# Changing a minibinder against a NADAR domain-containing protein

The target is a NADAR domain-containing protein.

Target sequence: MPYTGEILDFYSTKKPYGEFSNFGLFPITVDGKRWPTSEHYYQAHKYDIEELQERVRLAKSPYLAAKIGRDPKIPKRTDWLEVKDGIMWKALLAKFTEYDSLRELILSTGDSVIFEHTKNDCYWGDCGDRTGQNKLGKQLMMIRTMIIEGEL

Starting binder sequence: SFDVDFDEIAKFKDMGDGIDKIMDSLDAIAEDEAKKGGVDFEESVAIELLLSDIFEDLNVIMQESKDMKEFVKKSKKFYKKAKKKVIKVARQ

In silico complex, binder last:
Amino acid sequence: MPYTGEILDFYSTKKPYGEFSNFGLFPITVDGKRWPTSEHYYQAHKYDIEELQERVRLAKSPYLAAKIGRDPKIPKRTDWLEVKDGIMWKALLAKFTEYDSLRELILSTGDSVIFEHTKNDCYWGDCGDRTGQNKLGKQLMMIRTMIIEGEL
Amino acid sequence: SFDVDFDEIAKFKDMGDGIDKIMDSLDAIAEDEAKKGGVDFEESVAIELLLSDIFEDLNVIMQESKDMKEFVKKSKKFYKKAKKKVIKVARQ
């Protein structure tokens, strides 16, 4: 299949493909605990202290979970930059394993190039202008490939 | 007053800092109104989901704004509506 370069943007849970957002209300079970969203899981694992992880897990919204995880007064685990991609990956694996509807949705994107399209994030997203690393979009496309190949 | 000073936000270099300031205001308003209504702010799922929804809307406004001037104009209009909704939900 030739690569077409068709672009698929997502960001807001209220817009098409918003289910791909970490703010999407798709609770996941990881390591025997229930997480209200993948955002809760990601933000909690910025800390290696169980009490802080629980504070994030019990946040009533992904907004509050992210607010805690962005608090500069709360020191992150020393290896955060080394592990954050793997932590996001583990959350996405759980999310796309648990929900058949999400598996069907991401398969429906075919060979589109998926972007987290936002000015607010240049690591996980595209920086708003495609100059960002788009790590979230890249992990989603890897999930899609794994589903196609029968590996997920 | 917990209200936002949009003249201060207009001086920020980063629209994201503006969003944070707006959300700090709405968080404080929601907490204050919940206390007046006998609602436990930290336990209210409705309040927190509304704040999360508002946060997402502000990020859409940022995405669609060409510059800080446009962001301030749009977010100020949005803030007036968001504040009313926060007060209404917090009193429930």
């Amino acid at each position: 299949m030739p690569y077409t370069g068709e672009i698929l943007d997502f960001y807001s849970t209220k817009k098409p493909y918003g289910e791909f957002s970490n703010f999407g209300l798709f609770p996941i079970t990881v390591d025997g605990k229930r997480w209200p969203t993948s955002e809760h899981y990601y933000q909690a694992h910025k800390y290696d202290i169980e009490e802080l992880q629980e504070r994030v897990r019990l946040a009533k919204s992904p907004y509050l979970a992210a607010k805690i995880g962005r608090d500069p007064k709360i020191p992150k685990r020393t290896d955060w930059l080394e592990v954050k991609d793997g932590i996001m990956w583990k959350a996405l694996l759980a999310k796309f394993t648990e929900y058949d509807s999400l598996r069907e949705l991401i398969l429906s994107t075919g060979d589109s190039v998926i972007f987290e399209h936002t000015k607010n994030d240049c690591y996980w997203g595209d920086c708003g202008d495609r100059t960002g690393q788009n790590k979230l979009g890249k992990q989603l496309m890897m999930i899609r490939t794994m589903i196609i190949e029968g590996e997920l | 007053s917990f209200d936002v000073d949009f003249d201060e936000i207009a001086k920020f270099k980063d629209m994201g800092d503006g969003i944070d300031k707006i959300m700090d205001s709405l968080d404080a308003i929601a907490e204050d109104e919940a206390k007046k209504g006998g609602v436990d702010f930290e336990e209210s799922v409705a309040i927190e989901l509304l704040l999360s929804d508002i946060f997402e809307d502000l990020n859409v406004i940022m995405q669609e704004s060409k510059d800080m001037k446009e962001f301030v104009k749009k977010s100020k209009k949005f803030y007036k509506k968001a504040k009313k909704k926060v007060i209404k939900v917090a009193r429930q």

All structures and binding outcomes here are computed predictions, not measurements.

## Round 1: methionine in place of Glu48, isoleucine in place of Asn59

Is the binder expected to keep, gain or lose binding with these changes?

Prediction: Likely to lose a great deal.

No reliable complex emerges. Originally, Glu48 rests against target Lys60 and Leu64, while Asn59 hydrogen-bonds to target Tyr11 and Asn120, which isoleucine's side chain cannot do. The starting design stays.

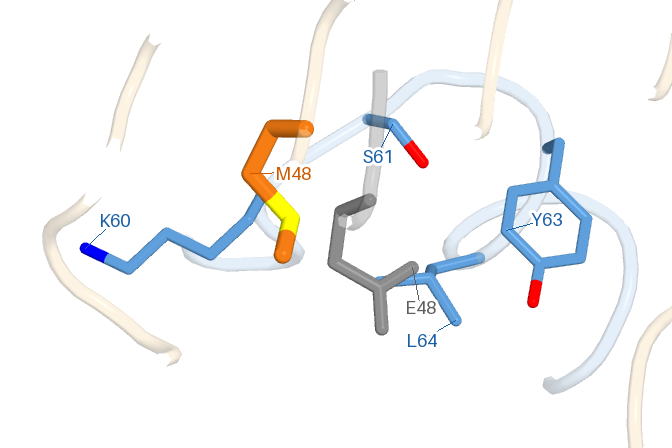
Methionine in place of Glu48 near target Lys60 and Leu64, with the old side chain gray, the new orange and the target blue. In every panel, a dashed line is a polar contact in that particular model; some don't hold up in repeat predictions, and the text doesn't count them.

## Round 2: isoleucine in place of Glu48, glutamate in place of Asp53, leucine in place of Phe55

Which way do these changes shift affinity?

Prediction: Downward; affinity likely drops sharply.

Again the binder finds no convincing placement. Asp53's salt bridge to target Lys14 or Phe55's aromatic packing against target Phe23 and Tyr63 may matter, but the three effects cannot be separated.

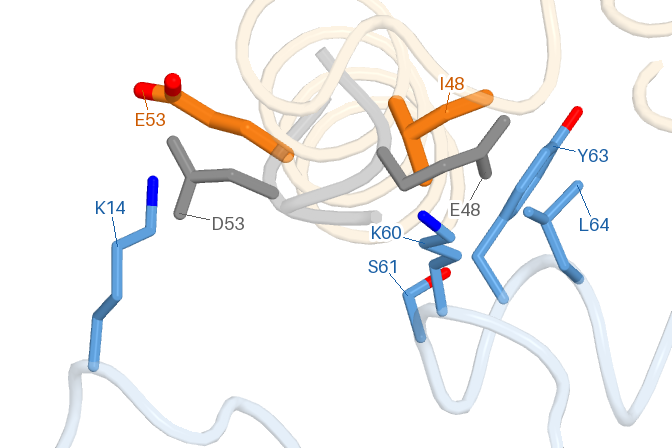
The changes to Ile48 and Glu53, with target Lys14, Lys60 and Leu64.

## Round 3: glutamate in place of Val45, Val60 and Gln63

Could three glutamates give the binder a tighter hold?

Prediction: Yes, a tighter hold is expected.

Glu45 draws back from target Lys60, Glu60 settles against target Ser12, and Glu63 hydrogen-bonds to target Thr118 instead of His117. Extra negative charge may suit this lysine-rich surface. All three carry forward, their individual contributions unknown.

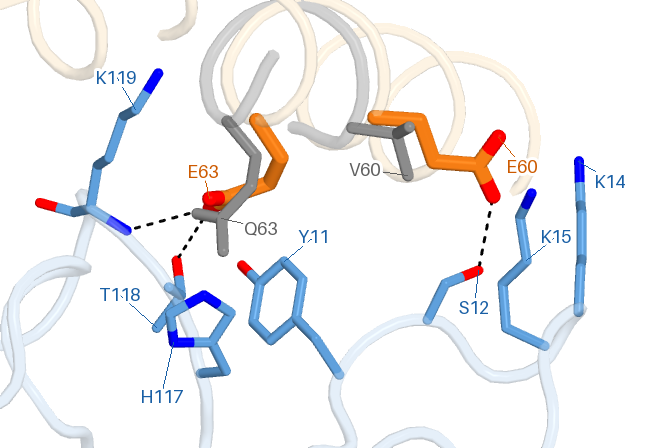
The changes to Glu60 and Glu63, with target Ser12, His117 and Thr118.

## Round 4: serine in place of Leu49

Does Ser49 make a stronger partner than the best design so far?

Prediction: No, likely a much weaker one.

Leu49 only grazes target Lys60 and Ser61, and serine makes no lasting contact. The damage may be indirect: Asp53 loses its salt bridge to target Lys14, and Glu56 leaves target Phe23.

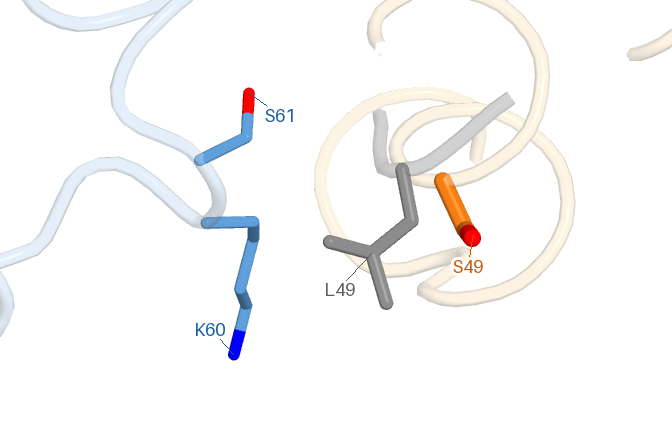
The change to Ser49, with target Lys60 and Ser61.

## Round 5: methionine in place of Asn59

Should the Met59 variant keep, gain or lose binding?

Prediction: Likely to lose binding.

Methionine lies against target Tyr11 and Asn120 but gives up the hydrogen bond to that tyrosine. A new salt bridge from Glu64 to target Lys15 apparently cannot compensate.

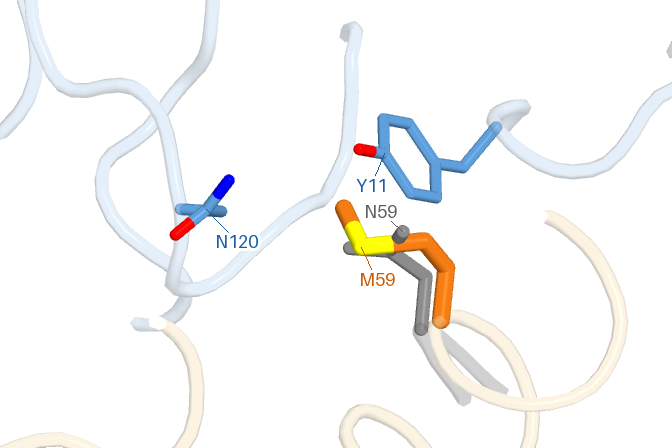
The change to Met59, with target Tyr11 and Asn120.

## Round 6: methionine in place of Glu48

In which direction does Met48 alone move affinity?

Prediction: Upward; affinity likely rises.

Methionine keeps the packing against target Lys60 and Leu64, whose hydrocarbon portions may prefer an uncharged neighbour. Its backbone hydrogen-bonds to target Ser61, and Glu60 gains contact with target Lys15. Met48 is kept, casting suspicion on Ile59 in round 1.

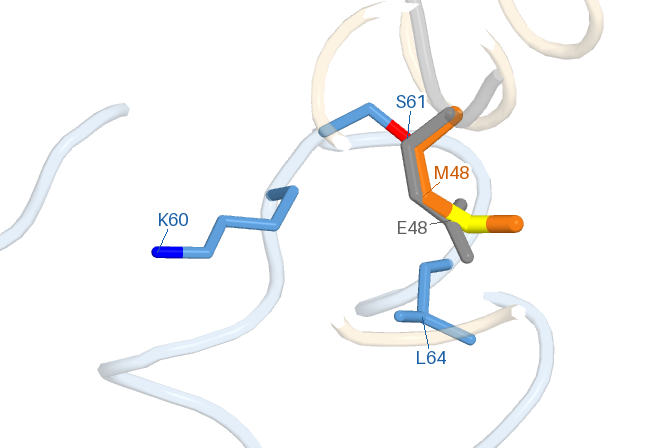
The change to Met48, with target Lys60, Ser61 and Leu64.

## Round 7: methionine in place of Asn59, alongside Met48

Could Met59 tighten the hold in this setting?

Prediction: No, a looser hold is expected.

The hydrogen bond to target Tyr11 disappears again, suggesting that this polar contact is worth more than extra packing.

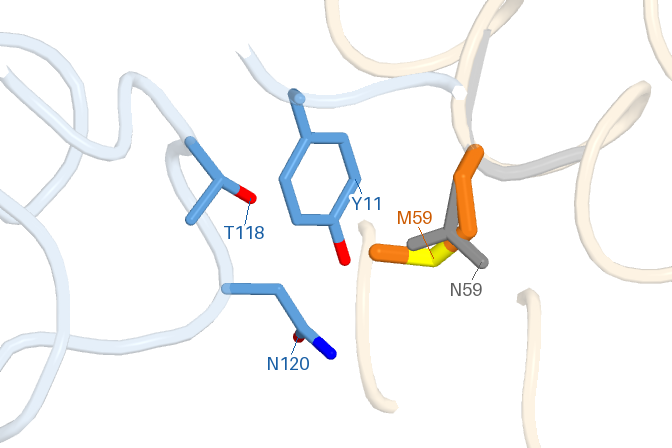
The change to Met59, with target Tyr11, Thr118 and Asn120.

## Round 8: tyrosine in place of Glu42, glutamate in place of Leu49, glycine in place of Glu63

Does this trio give the target a stronger partner?

Prediction: No, likely a far weaker one.

Tyr42 still meets target Leu64 but forfeits the salt bridge to target Arg55. Gly63 drops the hydrogen bonds to target Thr118 and Lys119, and Glu49 finds no stable partner. As in round 4, Asp53's bridge to target Lys14 breaks. Any of these could contribute.

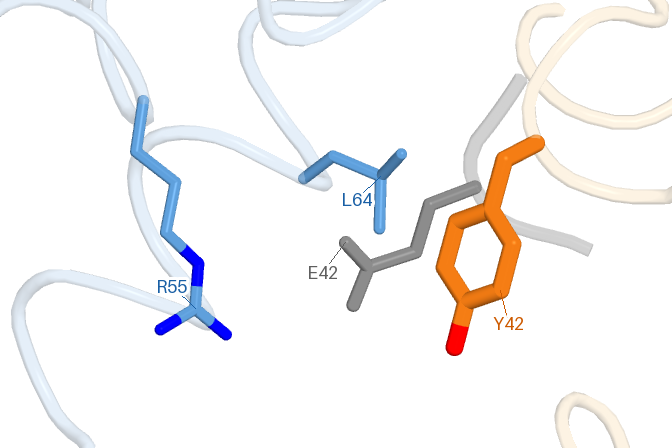
The change to Tyr42, with target Arg55 and Leu64.

## Round 9: histidine in place of Asp27, aspartate in place of Glu42, valine in place of Glu64

Is this variant expected to keep, gain or lose binding?

Prediction: Likely to lose binding heavily.

His27 touches target Leu64, abandoning aspartate's bonds to target Tyr63 and Lys67. The shorter Asp42 no longer reaches target Arg55, and Val64 stays peripheral. New salt bridges to target Lys67 and Arg70 do not rescue the combination.

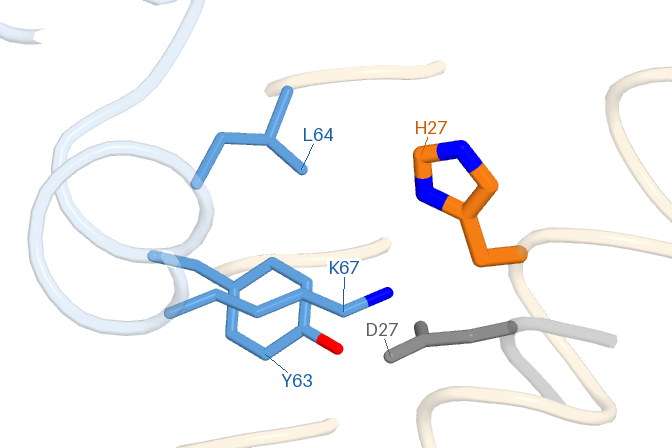
The change to His27, with target Tyr63, Leu64 and Lys67.

## Round 10: asparagine in place of Asp27

Which way does Asn27 shift affinity?

Prediction: Downward; affinity likely drops.

The neutral amide keeps a hydrogen bond to target Tyr63 but loses the salt bridge to target Lys67, so charge probably matters here. Glu42 also separates from target Arg55 and Leu64.

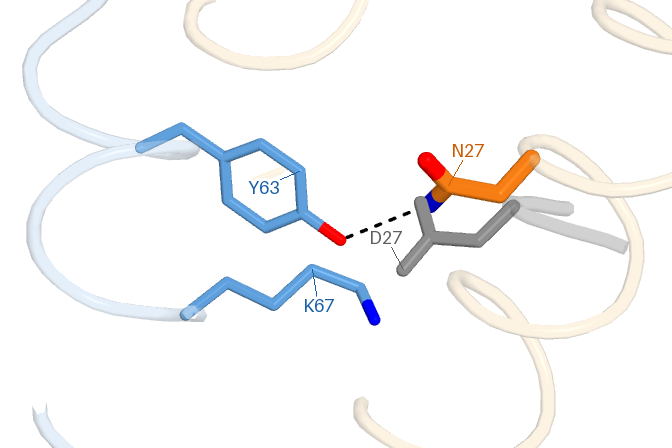
The change to Asn27, with target Tyr63 and Lys67.

## Round 11: valine in place of Ser52

Could Val52 give a tighter hold?

Prediction: No, a much looser hold is expected.

Both residues only brush target Ser61 and Tyr63, yet other binder residues lose contacts with target Phe23, Arg55 and Ser61. Perhaps branched, nonpolar valine unsettles how the helix sits.

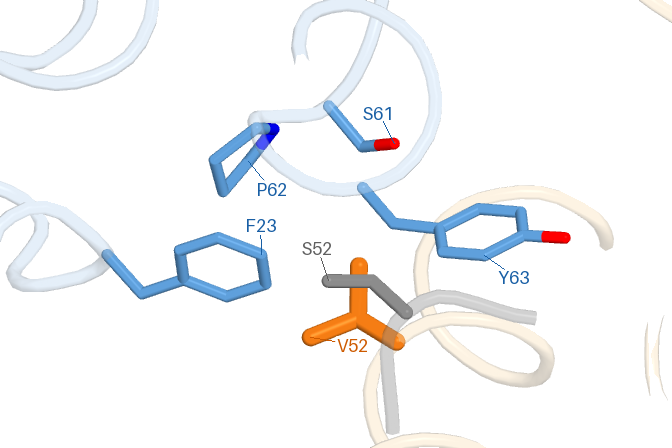
The change to Val52, with target Phe23, Ser61, Pro62 and Tyr63.

## Round 12: glutamate in place of Leu51

Does Glu51 make a stronger partner than the best design so far?

Prediction: No, likely a far weaker one.

Target Tyr63 loses both leucine's packing and its contacts with binder Asp27. A carboxylate seems a poor substitute for hydrophobic cover on that ring.

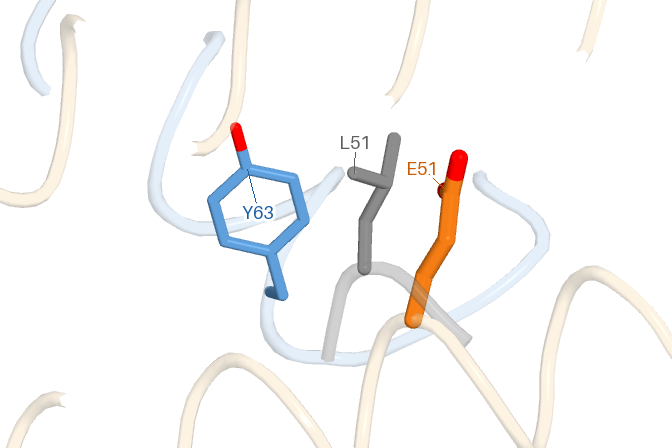
The change to Glu51, with target Tyr63.

## Round 13: aspartate in place of Glu64

Should the Asp64 variant keep, gain or lose binding?

Prediction: Likely to keep it.

Glu64 merely skims target Lys15 here, so shortening it sacrifices little. Glu60 gains a hydrogen bond to target Ser12 without clear benefit. Glu64 stays.

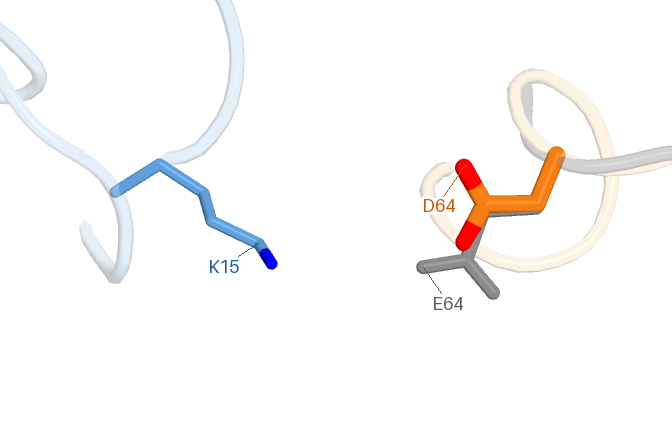
The change to Asp64, with target Lys15.

## Round 14: glutamine in place of Met48, asparagine in place of Ser52

In which direction does this pair move affinity?

Prediction: Upward; affinity likely rises.

Asn52 nestles against target Ser61, Pro62 and Tyr63, which serine scarcely reaches, and hydrogen-bonds to the tyrosine's backbone. Gln48 stays against target Lys60 and Leu64 but loses the backbone bond to target Ser61. Asparagine's fuller fit is a plausible cause, though neither change is isolated. Both carry forward.

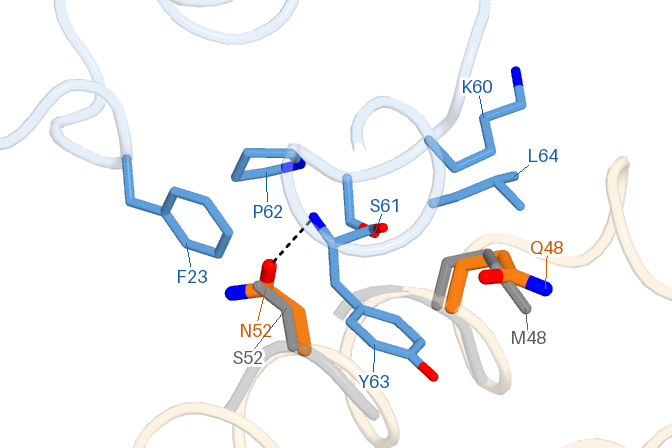
The changes to Gln48 and Asn52, with target Phe23 and Lys60 through Leu64.

## Round 15: tyrosine in place of Phe41

Could Tyr41 tighten the hold?

Prediction: No, the modelled hold stays similar.

Tyrosine adds a hydrogen bond from this loop to target Lys67, perhaps only replacing bonds to water. Phe41 stays.

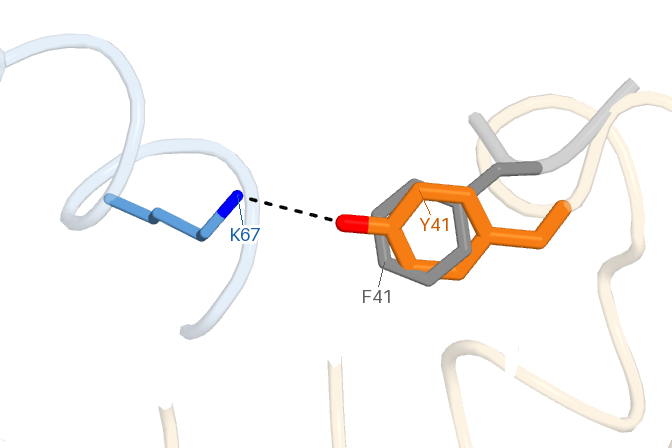
The change to Tyr41, with target Lys67.

## Round 16: aspartate in place of Ser44, methionine in place of Glu63, lysine in place of Arg91

Do these changes give the target a stronger partner?

Prediction: No, likely an equivalent one.

Binder positions 44 and 91 make no lasting target contact before or after. Met63 trades glutamate's hydrogen bonds for packing along target His117, Thr118 and Lys119, possibly an even exchange. None is kept.

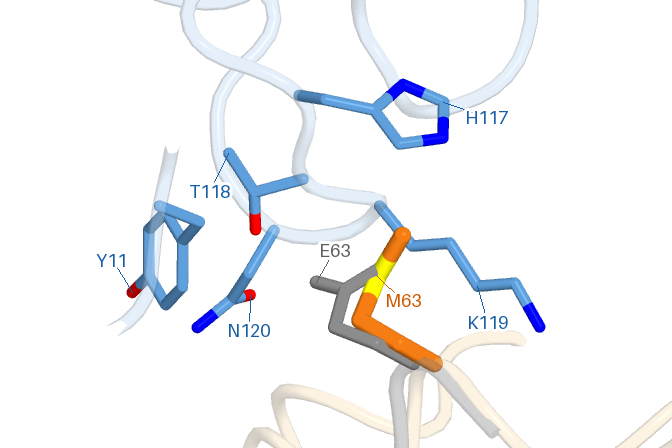
The change to Met63, with target His117, Thr118 and Lys119.

## Round 17: aspartate in place of Glu43

Is the Asp43 variant expected to keep, gain or lose binding?

Prediction: Likely to keep it.

Either acid makes only glancing contact with target Lys60, so length seems unimportant here. Glu43 stays.

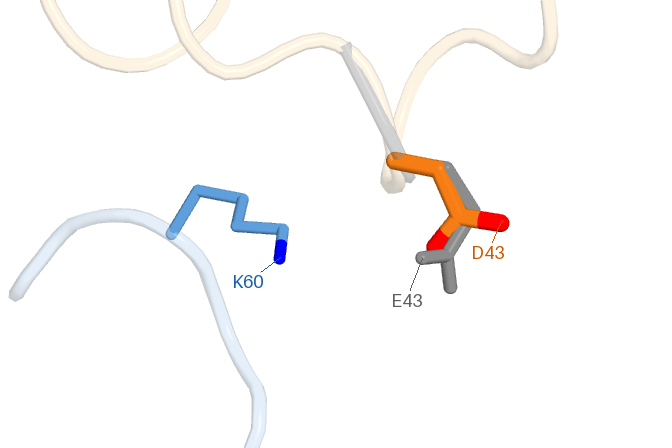
The change to Asp43, with target Lys60.

## The final design

The best design overall comes from round 14 and is predicted to bind far better than the start, with a confidently modelled interface. Its new residues are Glu45, Gln48, Asn52, Glu60 and Glu63.

Final sequence: SFDVDFDEIAKFKDMGDGIDKIMDSLDAIAEDEAKKGGVDFEESEAIQLLLNDIFEDLNEIMEESKDMKEFVKKSKKFYKKAKKKVIKVARQ

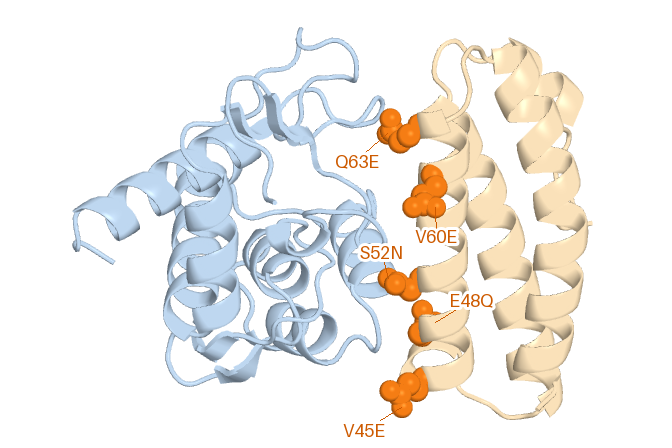
The final complex, with the target pale blue, the binder pale orange and the changed side chains as orange spheres.

## What this target wants

The predictions favor an interface carried mainly by the binder's third helix. Hydrophobic Leu51 and Phe55, joined by Met23 from the second helix, surround target Tyr63, while the amide-bearing Asn52 bonds to its backbone. Binder position 48 does well with a flexible, uncharged side chain against target Lys60 and Leu64.

They also favor acids facing the target's positive charges: Asp27 with target Lys67, Glu42 with target Arg55, and Asp53 and Asp57 with target Lys14. Glu56, Asn59 and Glu60 supply hydrogen bonds to target Thr13, Tyr11 and Ser12, respectively. Near target Lys119, Met62 provides packing, and binder position 63 accepts glutamate or methionine.

The predictions argue against neutralizing Asp27, charging position 51, placing valine at 52, making position 59 nonpolar, or swapping Leu49 for a polar residue, however slight its contacts look. Conservative changes at binder positions 41, 43 and 64 make little predicted difference.